Side-chain preferences of a minibinder against an OmpR/PhoB-type domain protein

The target was an OmpR/PhoB-type domain-containing protein from Actinomycetota, possibly a single domain of the full protein. Its site spanned strands, loops and helices, combining a proline-rich nonpolar stretch with polar side chains and several arginines.

Target sequence: MPERAVRLAGTRYRMEVRGQAVVLNDELIPVPPGPIAVLRVLARNPGRVLSCAEIRRAAPNWSAVDDHAIEMAVSRLRRTLQDGNLVQTVMRRGYRLAA

Starting binder, a helical design of 91 residues: SSDIVRMYKTIADEIFDLAAEVRKHKVSEKTIKRFIKMIKEFLEKIKEALKHGKKHHLSEKEKRELEAIASKLQKAIKKLEKKLKKLERNQ

This is the structural model for those sequences.
């Protein structure tokens, strides 16, 4: 079975994570395995800041080998989503998905 | 070795489900191009695993499974490329 879709709703956007894609404001966007794994972790608790270590512990083994791999996945995720405000860096703490 | 093969099988299944959805529905040229790029990148990771099978401790059965996945991914790319060309012609 593919991973079930994760659906999020907020005041600024709607996002549903579906396997190797997201539906963002009704647009289907394919997302590579590494970046999608990070997004799934952040989407569990929108607004919550997770450190690289927390992301590594929660992510599948695909993309979370070290902090650099997490940083690269986040960079790729931002480019893939074409929105710099959805996945936010909180300086010296980590990353979050905007609520 | 079995961990990486299970992971790649899961990812491949999700890709095949998405490919079926994209083929059946009206989807933008931009989305199809992004999907093709993603599949090609994943295919390269499978090819690397096959080249370095000793590093991943792949059995002969596991190698055949990855080869089958690679073949299916190549077919999926070709189908998506056909759909993309049809959309480009209809401008």
């Amino acid at each position: 079975m593919p991973e079930r879709a994760v659906r999020l709703a907020g005041t600024r956007y709607r996002m549903e994570v579906r396997g190797q894609a997201v539906v963002l404001n009704d647009e289907l966007i394919p997302v590579p395995p590494g970046p999608i794994a990070v997004l799934r972790v952040l989407a569990r608790n929108p607004g919550r800041v997770l450190s690289c270590a927390e992301i590594r512990r929660a992510a599948p083994n695909w993309s979370a080998v070290d902090d650099h791999a997490i940083e690269m996945a986040v960079s790729r995720l931002r480019r893939t989503l074409q929105d710099g405000n959805l996945v936010q860096t909180v300086m010296r703490r980590g990353y979050r998905l905007a609520a | 070795s079995s961990d990486i093969v299970r992971m790649y099988k899961t990812i491949a299944d999700e890709i095949f489900d998405l490919a079926a959805e994209v083929r059946k529905h009206k989807v933008s040229e931009k989305t199809i191009k992004r999907f093709i790029k993603m599949i090609k990148e994943f295919l390269e990771k499978i090819k690397e695993a096959l080249k370095h099978g000793k590093k991943h401790h792949l059995s002969e059965k596991e190698k055949r499974e990855l080869e089958a996945i690679a073949s299916k991914l190549q077919k999926a790319i070709k189908k998506l490329e056909k759909k993309l060309k049809k959309l480009e012609r209809n401008q």

The binder initially met the site through its first two helices, which packed around target Pro30, Pro33 and Trp62. Each variant was made from, and compared with, the best design up to that point, called the current lead. All structures and effects were computed from models of the interface, and none was measured.

T31Y, in the second helix, was predicted to strongly disfavor binding. Binder Thr31 had rested against target Pro30 and hydrogen-bonded to the backbone of target Leu28. With tyrosine the binder could not be placed reliably, perhaps because the ring was too bulky for a position so near the target backbone.

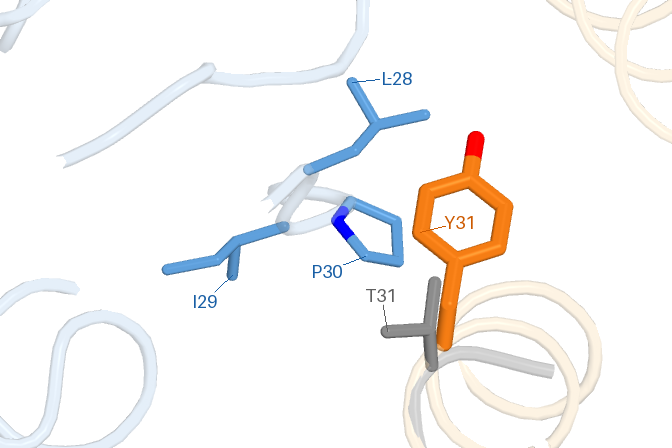
T31Y beside target Leu28, Ile29 and Pro30, with the old side chain in gray, the new one in orange and target residues in blue. These views use one predicted model apiece and draw its polar contacts as dashes; the description keeps to bonds found in a majority of the models.

With I11R in the first helix came a steep decline in predicted binding. Binder Ile11 had packed against target Pro33 and Trp62, and the variant had no dependable binding orientation. A long, charged side chain was probably a poor partner for these largely nonpolar rings.

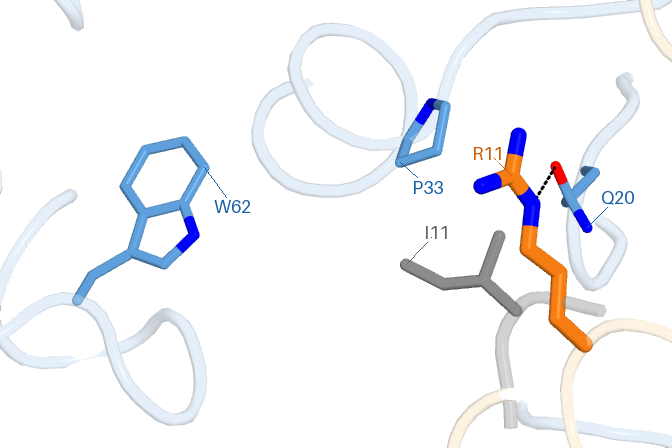
I11R with target Gln20, Pro33 and Trp62.

Introducing V22E into the first helix decreased the predicted affinity. Binder Val22 had only grazed target Leu28, and glutamate made no lasting contact, although binder Arg34 gained packing on target Ile29. Placing a charge near the leucine may have been the cost.

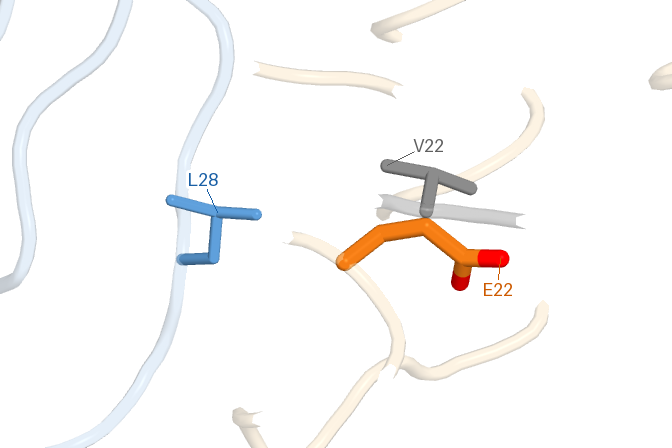
V22E beside target Leu28.

E14D, in the first helix, favored binding in the model and became the current lead. Binder Asp14 kept the packing on target Gly19 and Gln20, gave up the hydrogen bond to Gln20, and formed a salt bridge with target Arg4 in place of Arg40. Elsewhere, binder Glu21 gained packing on target Leu28, while binder Thr31 lost its hydrogen bond there. The shorter acid may have made a better-placed charge pair.

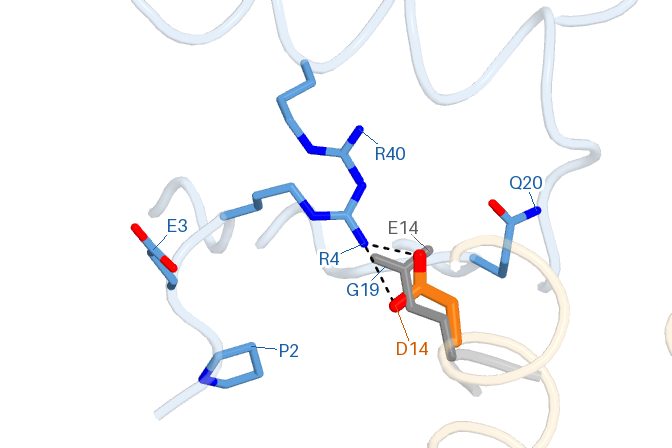
E14D with target Arg4, Gly19, Gln20 and Arg40.

The combination I11L+D14P+E21K+V22I brought a large decline in predicted binding. No reliable complex emerged. The edits removed the binder acids paired with target Arg4 and Arg18 and altered the side chains facing target Pro33 and Leu28. Proline could have distorted the first helix and lysine could have repelled Arg18, but their effects were not separated.

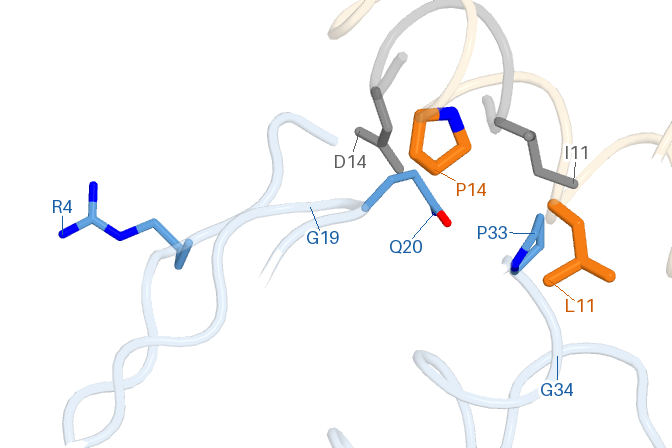
D14P and I11L with target Arg4, Gly19, Gln20 and Pro33.

Introducing M38N into the second helix increased the predicted affinity, and the edit was carried forward. Binder Met38 had lain across target Pro30, Val31 and Pro32, whereas asparagine touched only Pro32. Binder Arg34 gained packing on target Ile29 and Pro30 and lost a hydrogen bond to the backbone of target Thr80. The smaller residue may have let its neighbor settle against the target.

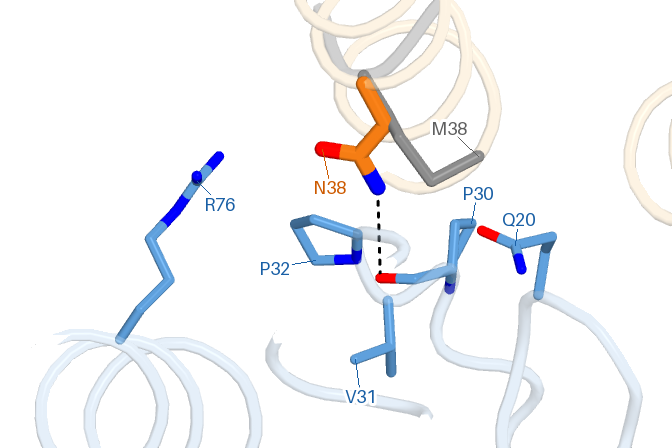
M38N with target Pro30, Val31 and Pro32.

R34Q+N38E+E41I+F42E, all in the second helix, heavily disfavored binding in the prediction. In the current lead these positions had packed on target Ile29, Pro30 and Pro32, paired with Arg76 and brushed Pro33. The variant's placement was uncertain, possibly because it put acids beside prolines while removing the acid that faced an arginine.

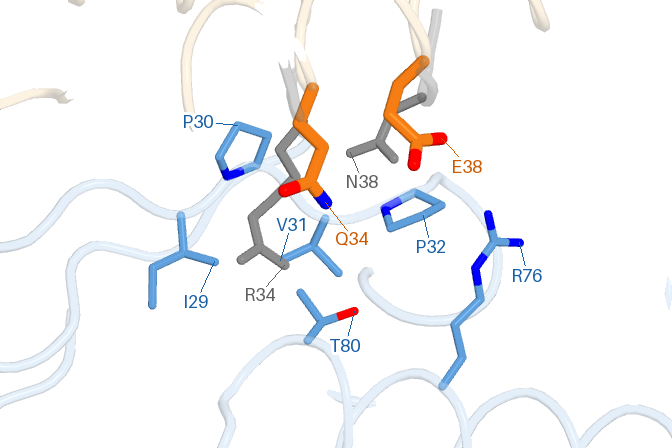
N38E and R34Q with target Ile29, Pro30, Pro32 and Arg76.

D3E+M7Y+F35T+L43I gave an improvement in predicted binding and became the current lead. Binder Tyr7 kept methionine's packing on target Asn61 and added a hydrogen bond to target Trp62, while binder Arg34 traded its contact with target Ile29 for the Thr80 backbone bond. Binder position 3 still only skimmed Asn61, position 35 loosened its contact with target Pro30, and position 43 stayed off the interface. Tyrosine was a plausible contributor, though it was not tested alone.

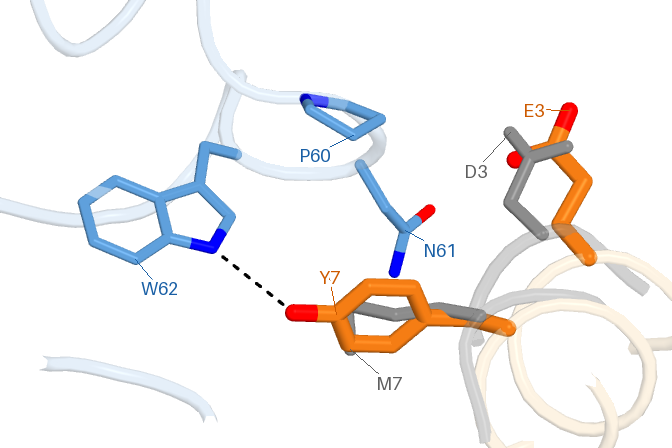
M7Y and D3E with target Pro60, Asn61 and Trp62.

Introducing L18M into the first helix greatly decreased the computed affinity. Binder Leu18 had nestled among target Gln20, Ala21, Leu28 and Pro30. Methionine lost Leu28, and new packing of binder Ile11 on Gln20 did not compensate. The branched tip of leucine probably filled this patch better than a flexible, unbranched chain.

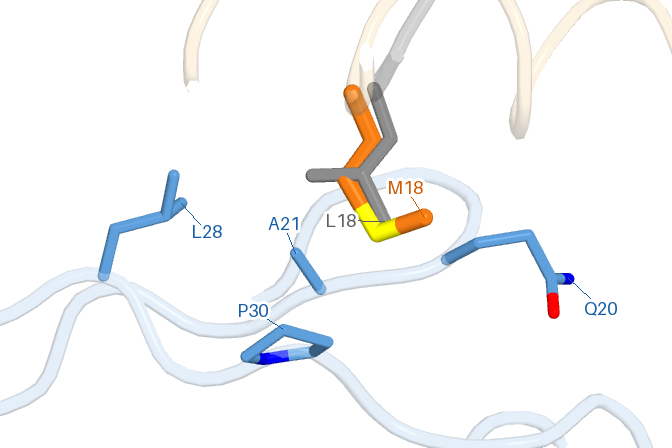
L18M among target Gln20, Ala21, Leu28 and Pro30.

I15F, in the first helix, was predicted to favor binding and joined the current lead. Binder Ile15 had packed on target Gln20, and phenylalanine kept that contact while extending to target Pro33. Aromatic faces commonly pack well on proline rings, which may explain the gain.

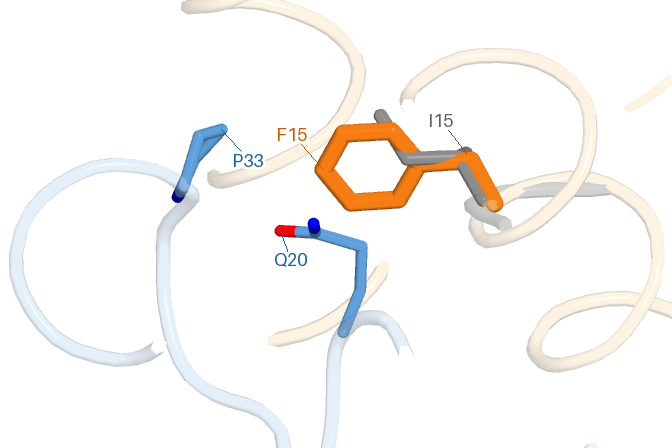
I15F with target Gln20 and Pro33.

I11V+D14G+R34A+K86A produced no appreciable shift in predicted binding and was not kept. Binder Val11 held target Pro33 and added Gln20, binder Ala34 still met target Pro30, and position 86 lay outside the interface. The salt bridge to target Arg4 and the hydrogen bonds to target Thr80 and Trp62 disappeared. Either these mattered little or other changes offset their loss.

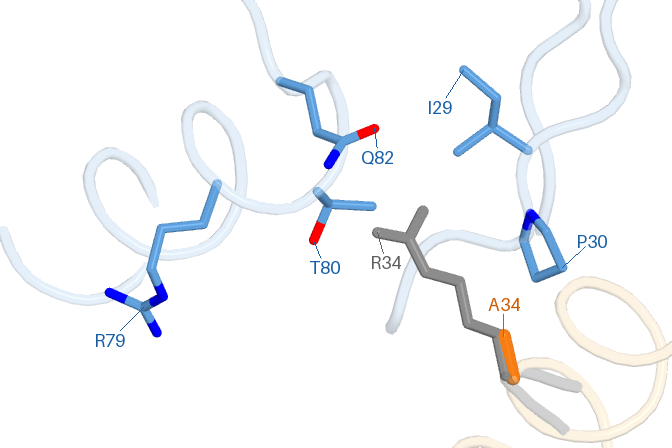
R34A with target Ile29, Pro30, Thr80 and Gln82.

Introducing T31D sharply decreased the expected affinity. Binder Asp31 packed on target Pro30 as threonine had, while binder Tyr7 lost its hydrogen bond to target Trp62. These contacts hardly explained so large a drop, though partly burying a carboxylate against proline may have been costly.

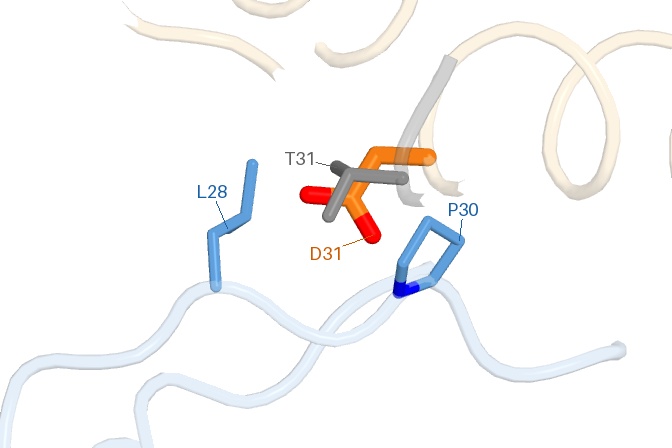
T31D beside target Leu28 and Pro30.

E3P+L18Q+E21A+E41I strongly disfavored binding in the model, which yielded no trustworthy arrangement of the two chains. Binder Glu3 had only brushed target Asn61. The other edits made the Leu18 position polar and removed the acids facing target Arg18 and Arg76, so both packing and charge pairing probably suffered.

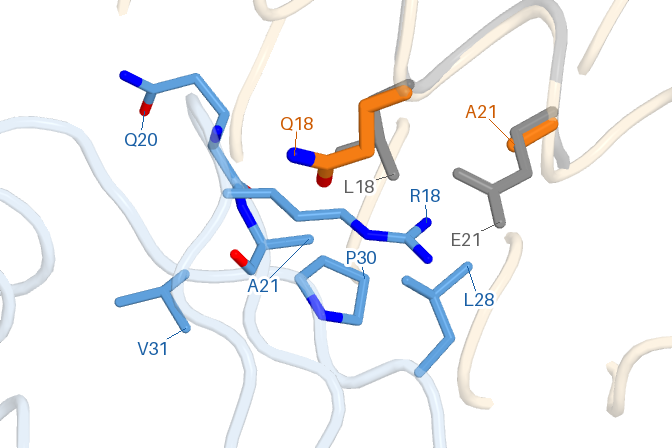
L18Q and E21A, laid onto the earlier design's pose, with target Arg18, Ala21, Leu28 and Pro30.

E3Y+Y7H+R34E+N38P led to a large decline in predicted binding. Binder Tyr3 gained packing and hydrogen bonding with target Asn61, but binder His7 kept only Asn61, losing target Pro60 and Trp62. Binder Glu34 lacked the bond to target Thr80, and binder Thr31 left target Pro30. Binder Pro38 still touched target Pro32 but may have strained the second helix, since proline cannot donate a backbone hydrogen bond.

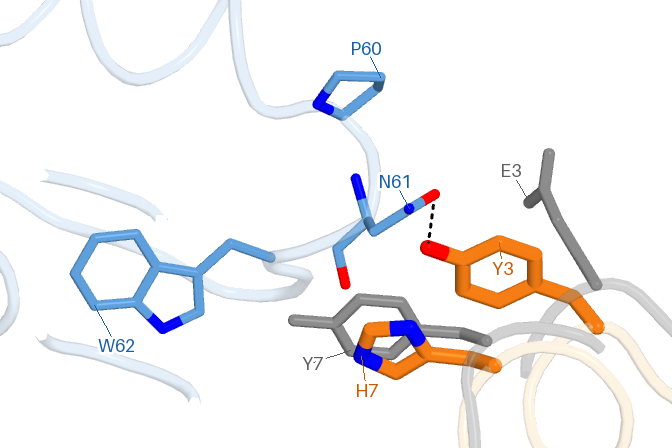
Y7H and E3Y with target Pro60, Asn61 and Trp62.

Introducing R34E alone left the predicted affinity about unchanged, and the current lead stood. Binder Glu34 kept the packing on target Pro30 without arginine's hydrogen bond to the target Thr80 backbone. Neither that bond nor the positive charge seemed essential, suggesting that the preceding decline required the other edits.

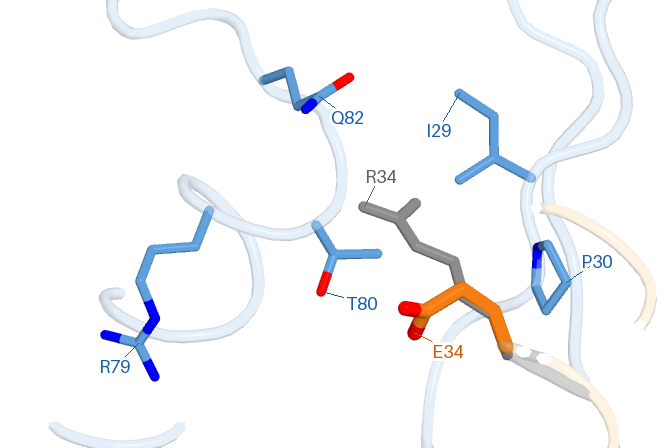
R34E with target Pro30, Arg79, Thr80 and Gln82.

L18I was predicted to disfavor binding severely. Binder Ile18 retained target Ala21 and Pro30 but lost Gln20 and Leu28, and the bond from binder Tyr7 to target Trp62 also went. Isoleucine matches leucine in size but branches nearer the backbone, so this result, like that for methionine, pointed to a need for a particular shape.

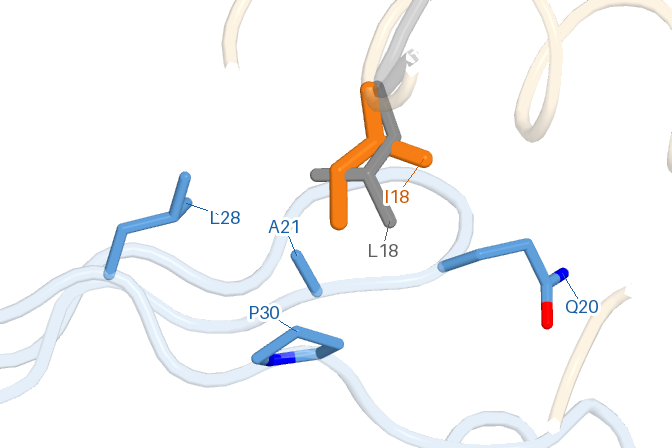
L18I among target Gln20, Ala21, Leu28 and Pro30.

With I11V+I32A+R34G+E88L there was no real shift in computed binding, and the edits were not adopted. Binder Val11 still packed on target Pro33, and binder positions 32 and 88 made no stable contact before or after. Binder Gly34 merely grazed target Pro30, and the bonds to target Thr80 and Trp62 were lost. Binder Thr31 may have compensated by packing on target Leu28 and hydrogen-bonding to its backbone.

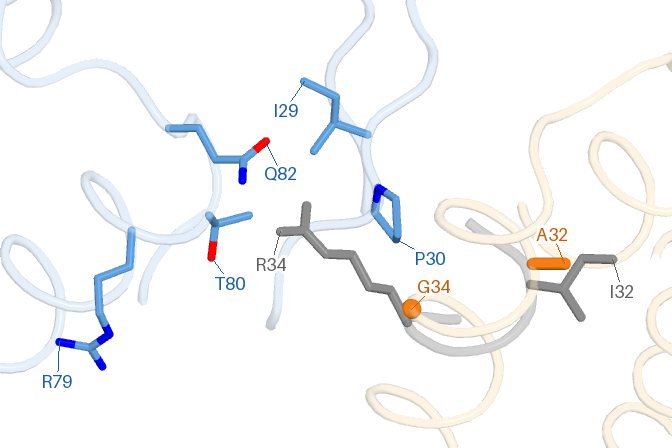
R34G and I32A with target Ile29, Pro30 and Thr80.

Introducing E41L into the second helix decreased the modelled affinity. Binder Glu41 had formed a salt bridge with target Arg76, whereas leucine found no consistent partner, and binder Tyr7 again lost its bond to target Trp62. The missing charge pair was the likelier cause, since that hydrogen bond had also vanished in neutral variants.

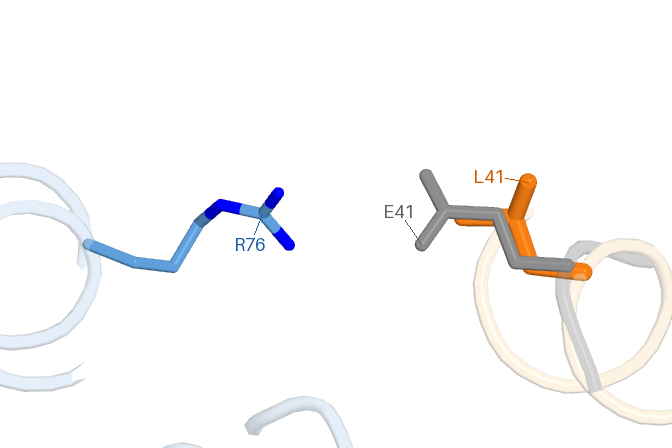
E41L beside target Arg76.

E21K+K37R+N38S+E41D greatly disfavored predicted binding. Binder Lys21 lost the salt bridge to target Arg18 and the packing on target Leu28, binder Ser38 left target Pro32 and only brushed Pro30, and the Trp62 bond was absent. Binder Asp41 still paired with target Arg76, and binder position 37 no longer held a like charge near it. The charge reversal at position 21 was therefore a reasonable suspect, though never isolated.

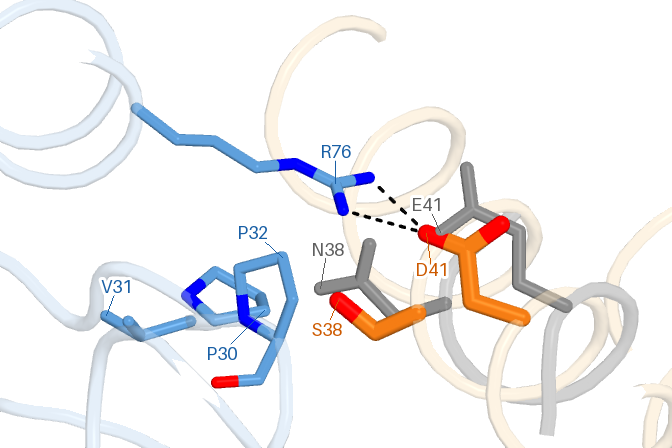
N38S and E41D with target Pro30, Val31, Pro32 and Arg76.

The best design overall carried D3E+M7Y+E14D+I15F+F35T+M38N+L43I and was predicted to bind far better than the starting binder, with a confidently modelled interface.

Final sequence: SSEIVRYYKTIADDFFDLAAEVRKHKVSEKTIKRTIKNIKEFIEKIKEALKHGKKHHLSEKEKRELEAIASKLQKAIKKLEKKLKKLERNQ

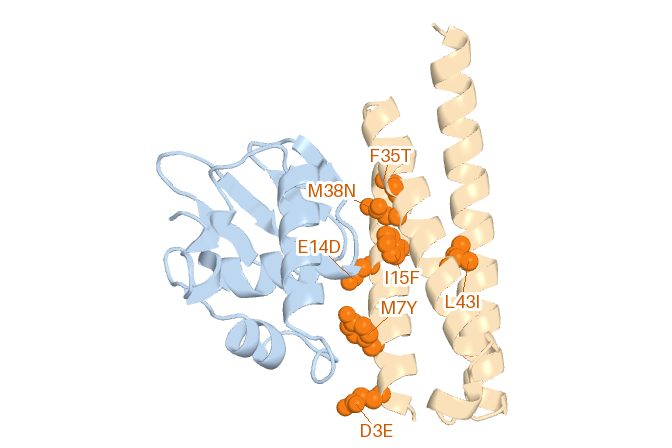
The final complex, with the target in pale blue, the binder in pale orange and side chains that differ from the start as orange spheres.

Taken together, the predictions favored a closely fitted nonpolar center on the binder's first helix. Position 18 called for leucine against target Gln20, Ala21, Leu28 and Pro30, and position 15 preferred phenylalanine, which reached target Pro33. Position 11 suited isoleucine, with valine tolerated in combinations. Around this center the models favored acids facing arginines: binder Asp14 at target Arg4, binder Glu41 at target Arg76 and, on evidence from combined edits only, binder Glu21 at target Arg18. Compact, uncharged binder residues, Thr31 and Asn38, suited target Pro30 and Pro32. Binder Tyr7 fitted the target loop from Pro60 to Trp62, although its hydrogen bond appeared dispensable, and binder position 34 was permissive. The predictions argued against arginine at position 11, bulk or an acid at 31, glutamate at 22, even conservative changes at 18 and, less directly, prolines within the contacting helices.